The binder covers a sheet of strands and the adjoining loops on the Ig-like V-type domain of human CEACAM5, a surface that mixes exposed hydrophobic side chains with polar groups.

Target sequence: KLTIESTPFNVAEGKEVLLLVHNLPQHLFGYSWYKGERVDGNRQIIGYVIGTQQATPGPAYSGREIIYPNASLLIQNIIQNDTGFYTLHVIKSDLVNEEATGQFRVYPEL

Starting design, a helical minibinder of 74 residues: DDMPLEEFVKTEENRRIFRRNLEGFVRRIKELREADPNSSMYKYYMNFLDSIRDDVPDPFVQSLIRELEKKYLQ

The two are predicted to dock like this:
Amino acid sequence: KLTIESTPFNVAEGKEVLLLVHNLPQHLFGYSWYKGERVDGNRQIIGYVIGTQQATPGPAYSGREIIYPNASLLIQNIIQNDTGFYTLHVIKSDLVNEEATGQFRVYPEL
Amino acid sequence: DDMPLEEFVKTEENRRIFRRNLEGFVRRIKELREADPNSSMYKYYMNFLDSIRDDVPDPFVQSLIRELEKKYLQ
């Protein structure tokens, strides 16, 4: 089952977090990340189409995100507003798609 | 199922499933275009459709894409 692991879960302001993807299907056309608990185009961070190697930044893209070939998402220079849920949606070859949600919490540096 | 598309569409049952799913996807593209053709979601979904059209030579898949584009996207 597709799952998201936040590393770390509690992340200090100014640091980085990796939303690590587990059990990514091997035969897929693309994937897209969203801020929040569901697929919402108004909160799209970035979508990636594997065949064209084209990334599409969305309205929630901040310039601090890096997406990896295994769909994992690195967010750098973390700010308080980054706290919350992040949803990955995967478009599989049979178009029986999958999604999973991860989360992390940001705490201020002392 | 986790298999290549060309393998998936070898059976009649899977062709029916793929047709149903792709039709839903193309209808969603039409909705996104009507709402805002400059949205990142529309661009992302169109890039996906373009990648299948350009990179998947299977005749069933190609014929289906042409049919659905004509029906919904003109």

Nothing here was measured; all structures and outcomes are computed predictions. Mutations always refer to the binder, and the starting design is the first running best.

Q: Binder F8 rests on target D94, and binder F48 on target F29, I91 and L95. What is the predicted effect of F8K/F48R on binding?

A: Negative, and strongly so. The mutant cannot be placed reliably on the target. Putting a charge against a hydrophobic patch is a likely cause, though either mutation could be responsible.

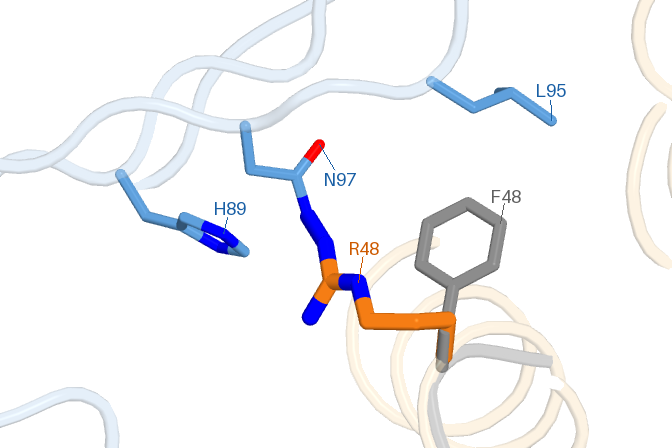
F48R near target H89, L95 and N97, with the old binder overlaid on the new pose (old side chain gray, new orange, target residues blue). Dashes in these pictures mark polar contacts in a single prediction; the text counts only contacts that most of the models share.

Q: Binder N21 hydrogen-bonds to the target's D94 backbone and touches L95. Binder Y44 lies across the target's strands, bonding to the Y31 backbone. Does N21R/Y44W improve or worsen predicted binding?

A: It improves it slightly, making this mutant the running best. R21 keeps the old contacts and adds a salt bridge to target D94. W44 bonds to the target's Y48 backbone instead and reaches H89. Charge pairing, the broader ring or both may help.

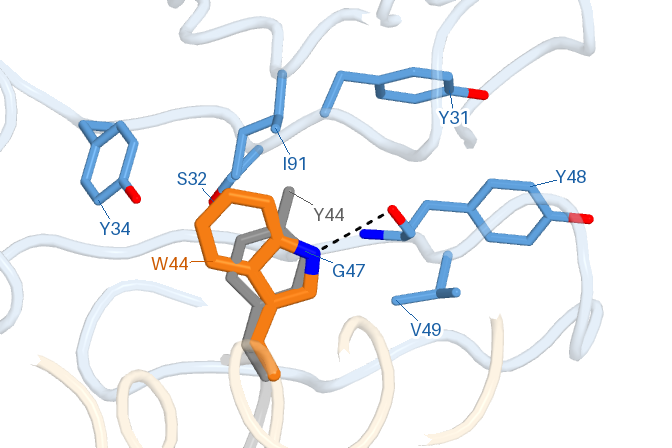
Y44W among target Y31, S32, Y48 and I91.

Q: Binder D2 bonds to the backbone of target Q26 and H27, while binder I52 touches target F29. Does D2N/I52V reduce predicted affinity?

A: No, it seems steady, and the running best stands. N2 keeps both bonds, which apparently need no negative charge, and V52 still reaches target F29.

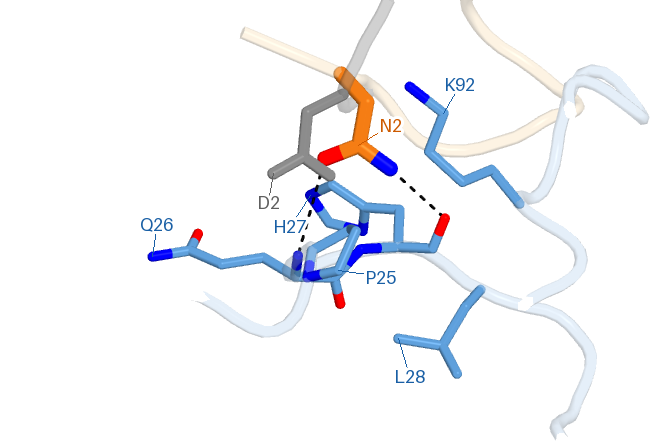
D2N beside target P25, Q26 and H27.

Q: Where binder helix 3 ends, D55 grazes target G51 and T52, and binder V56 grazes target F29. What is the predicted effect of D55S/V56E on binding?

A: Neutral, so neither is kept. S55 has no lasting contact and E56 only brushes target F29, probably too peripheral to matter.

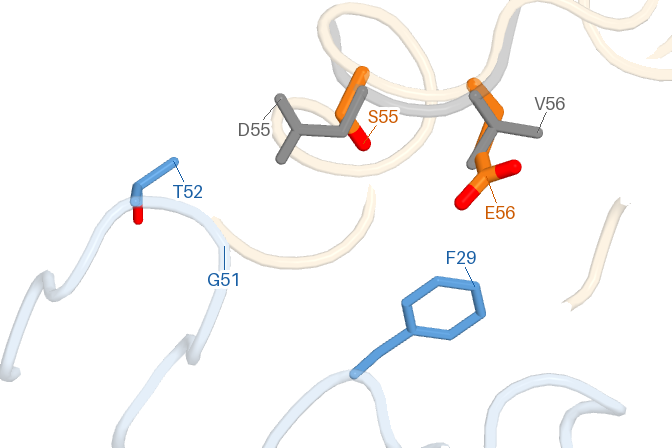
D55S/V56E near target F29, G51 and T52.

Q: Binder W44 covers the target's strands and bonds to the Y48 backbone, while binder D55 sits at the rim. Is W44F/D55N expected to improve or worsen binding?

A: Neither; it looks neutral and is not adopted. F44 loses the hydrogen bond but retains most of the packing, and N55 bonds to the target's G51 backbone. An aromatic ring may suffice at 44, or a loss and a gain may cancel.

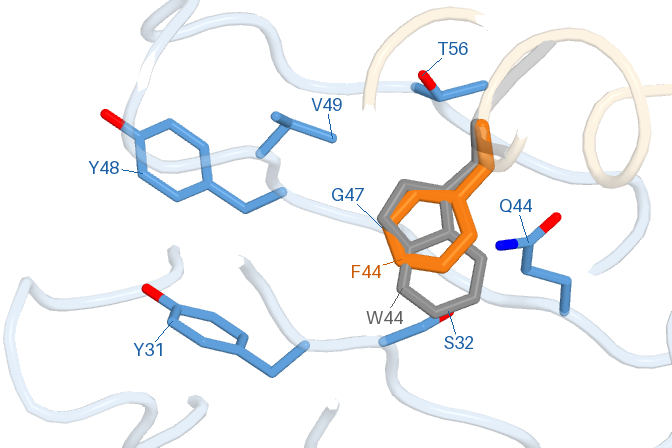
W44F against target Y31, Y48, V49 and T56.

Q: Binder S40 hydrogen-bonds to target Q44, and binder D55 skims target G51 and T52. Does S40V/D55S reduce modelled affinity?

A: Yes, it seems to fall sharply. V40 meets target P59 but has no hydroxyl for Q44, and binder M41 also loses its backbone bond to that glutamine. Since D55S is tolerated in an earlier pairing, S40V is the likelier cause.

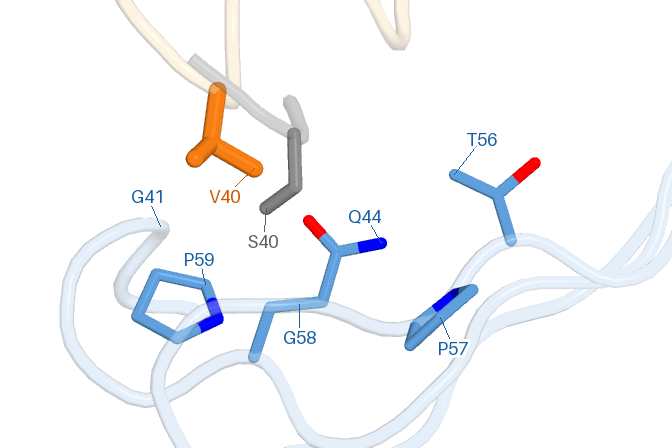
S40V near target Q44 and P59.

Q: Binder R21 pairs with target D94, while binder N47 touches target V49 and bonds to T56. What does R21Y/N47T do to predicted binding?

A: The effect is strongly negative. Y21 lies on target L95 and V96, and T47 on target V49, T52 and Q54, but their links to D94 and T56 are gone. Packing seems a poor substitute for those polar interactions, though the two losses cannot be separated.

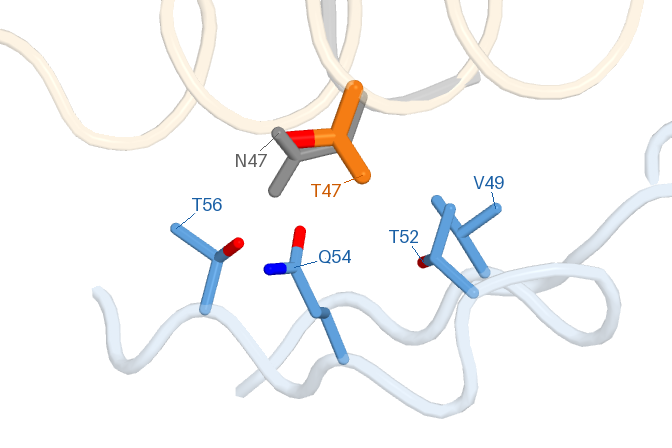
N47T among target V49, T52, Q54 and T56.

Q: Binder P4 leans on target H27, and binder N47 contacts target V49 and T56. Does P4N/N47K improve or worsen computed binding?

A: It worsens it greatly. N4 still touches target H27, and K47 bonds to target T56 but leaves V49. Binder L5, W44 and F48 each lose some packing. The long, charged lysine may unsettle the fit, although P4N could contribute.

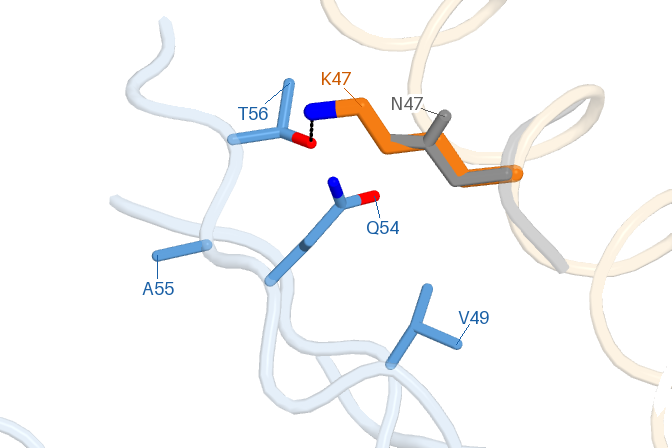
N47K beside target V49, Q54 and T56.

Q: Binder I52 sits against target F29, while binder D54 has no persistent partner on the target. Does I52M/D54N reduce predicted affinity?

A: No, it seems to rise slightly, and both mutations join the running best. M52 stays on target F29, N54 remains unengaged, and binder F48 trades target L95 for G30 and V49. Flexible methionine may let helix 3 settle differently, but neither mutation is tested alone.

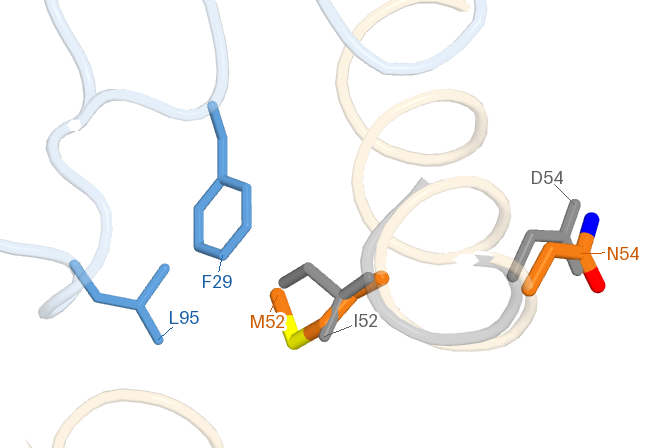
I52M/D54N with target F29 and L95.

Q: Binder N47 meets target V49 and T56; a helical turn away, binder S51 hardly reaches target V49, G51 and T52. How is N47R/S51Y predicted to affect binding?

A: Negatively. R47 bonds to target T56 and the A55 backbone, and Y51 spreads over target F29, V49, G51 and T52. Yet binder L5, F18 and W44 lose contacts, suggesting that added bulk here disturbs the fit elsewhere.

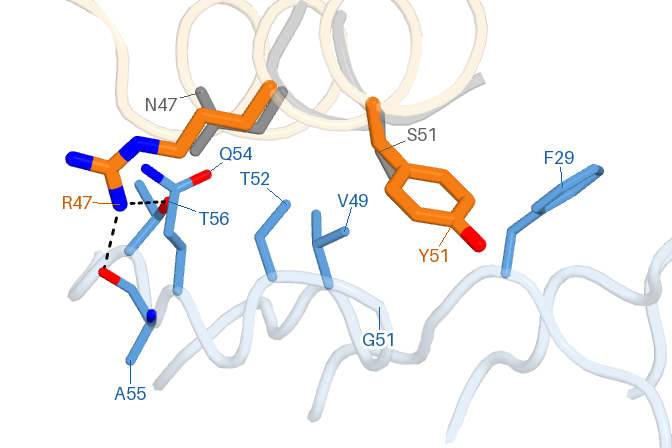
N47R/S51Y facing target F29, V49, A55 and T56.

Q: Binder F48 now covers target F29, G30, V49 and I91, and binder D55 still grazes target G51 and T52. Does F48I/D55N improve or worsen predicted binding?

A: It improves it, giving a new running best. The smaller I48 keeps hydrophobic contact with target F29 and V49, while the N55 amide bonds to the target's G51 backbone. That bond also appears in the neutral W44F/D55N mutant, so the gain may come from I48, or from a benefit of N55 that W44F masks.

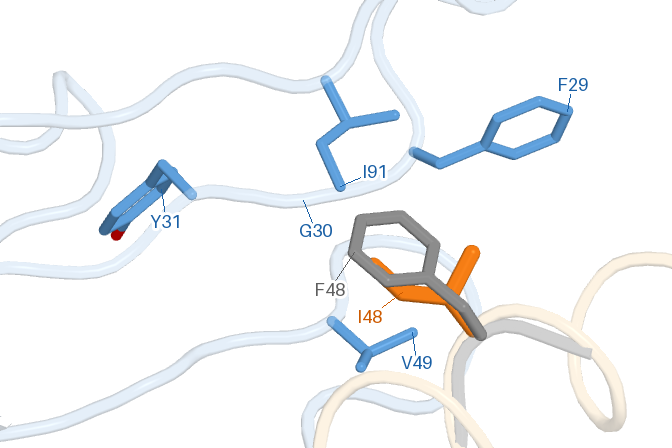
F48I against target F29, V49 and I91.

Q: In the binder's opening loop, M3 brushes target H27 and S93, and P4 rests on that same histidine. Does M3T/P4H reduce expected affinity?

A: No, it seems unchanged, and the running best stays. T3 makes no stable contact, while H4 keeps target H27. Binder D1 switches its hydrogen bond from target D94 to H27, suggesting an adaptable loop.

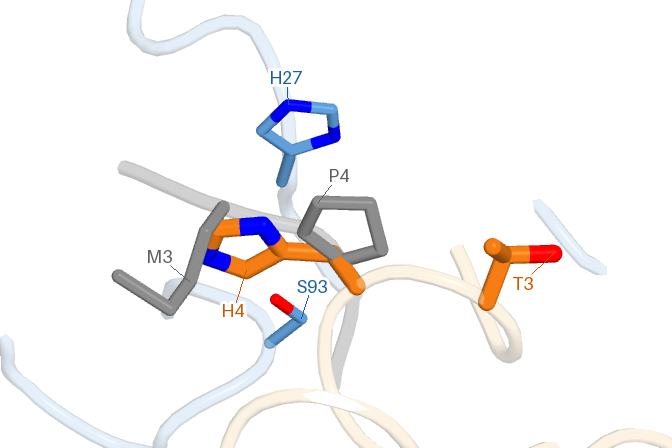
M3T/P4H near target H27 and S93.

Q: Binder P4 touches target H27, whereas binder E69, in helix 4, makes no regular target contact. What is the predicted effect of P4S/E69I on binding?

A: Neutral, and neither is carried forward. S4 still meets target H27 and I69 stays out of contact, so proline seems dispensable here.

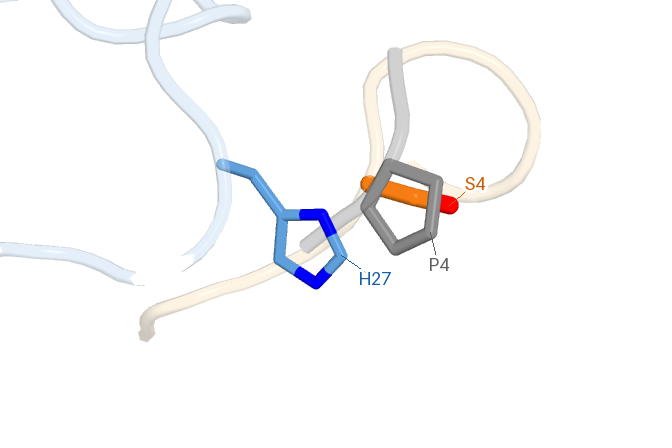
P4S beside target H27.

Q: Binder D2 touches target P25 and bonds to the Q26 and H27 backbone, while binder M52 lies on target F29. Does D2K/M52K improve or worsen modelled binding?

A: It worsens it. K2 loses both bonds, plausibly because lysine's side chain cannot accept them. K52 still touches target F29 but brings a charge near the ring, and binder N55 loses its bond to target G51. Either mutation may be at fault.

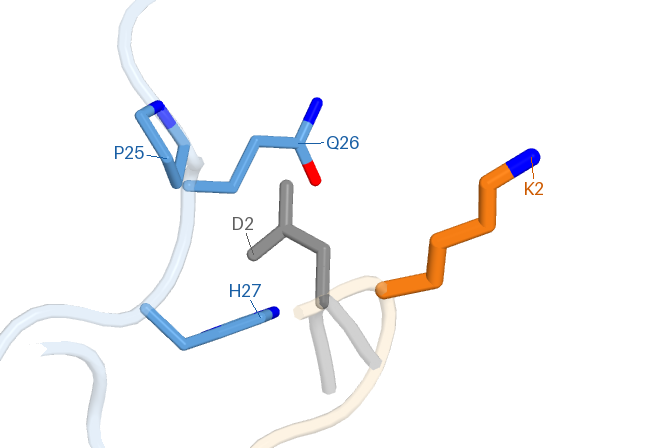
D2K near target P25, Q26 and H27.

The best design overall carries N21R/Y44W/F48I/I52M/D54N/D55N. It is predicted to bind far better than the start, with a confidently modelled interface.

Final sequence: DDMPLEEFVKTEENRRIFRRRLEGFVRRIKELREADPNSSMYKWYMNILDSMRNNVPDPFVQSLIRELEKKYLQ

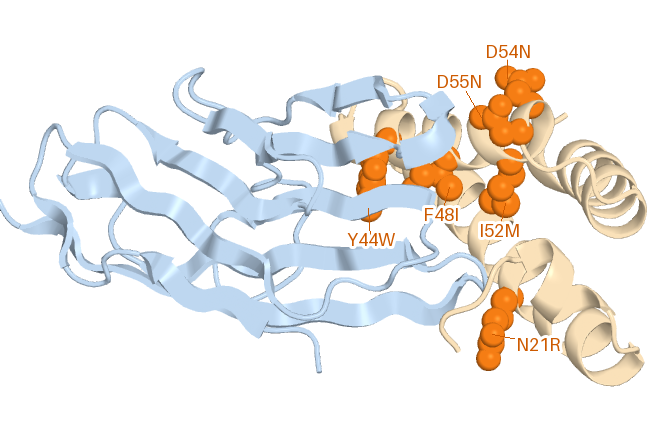
The final complex, with the target pale blue, the binder pale orange and the mutated side chains as orange spheres.

Against this target, the predictions favor a hydrophobic core: an aromatic ring at binder position 44 across the strands, nonpolar side chains such as I48 and M52 on target F29, and binder F18, L22 and F25 around target L95.

Around that core they favor specific polar partners: binder R21 for target D94, S40 for target Q44, N47 for target T56, N55 for the target's G51 backbone, and aspartate or asparagine at position 2 for the target's Q26 and H27 backbone. Binder positions 3, 4 and 56 appear more forgiving.

They disfavor positive charges at binder positions 2, 8, 48 and 52, long basic side chains at 47, and trading the polar links at 21, 40 or 47 for packing alone. Because the mutations come in pairs, each single-position preference remains an inference.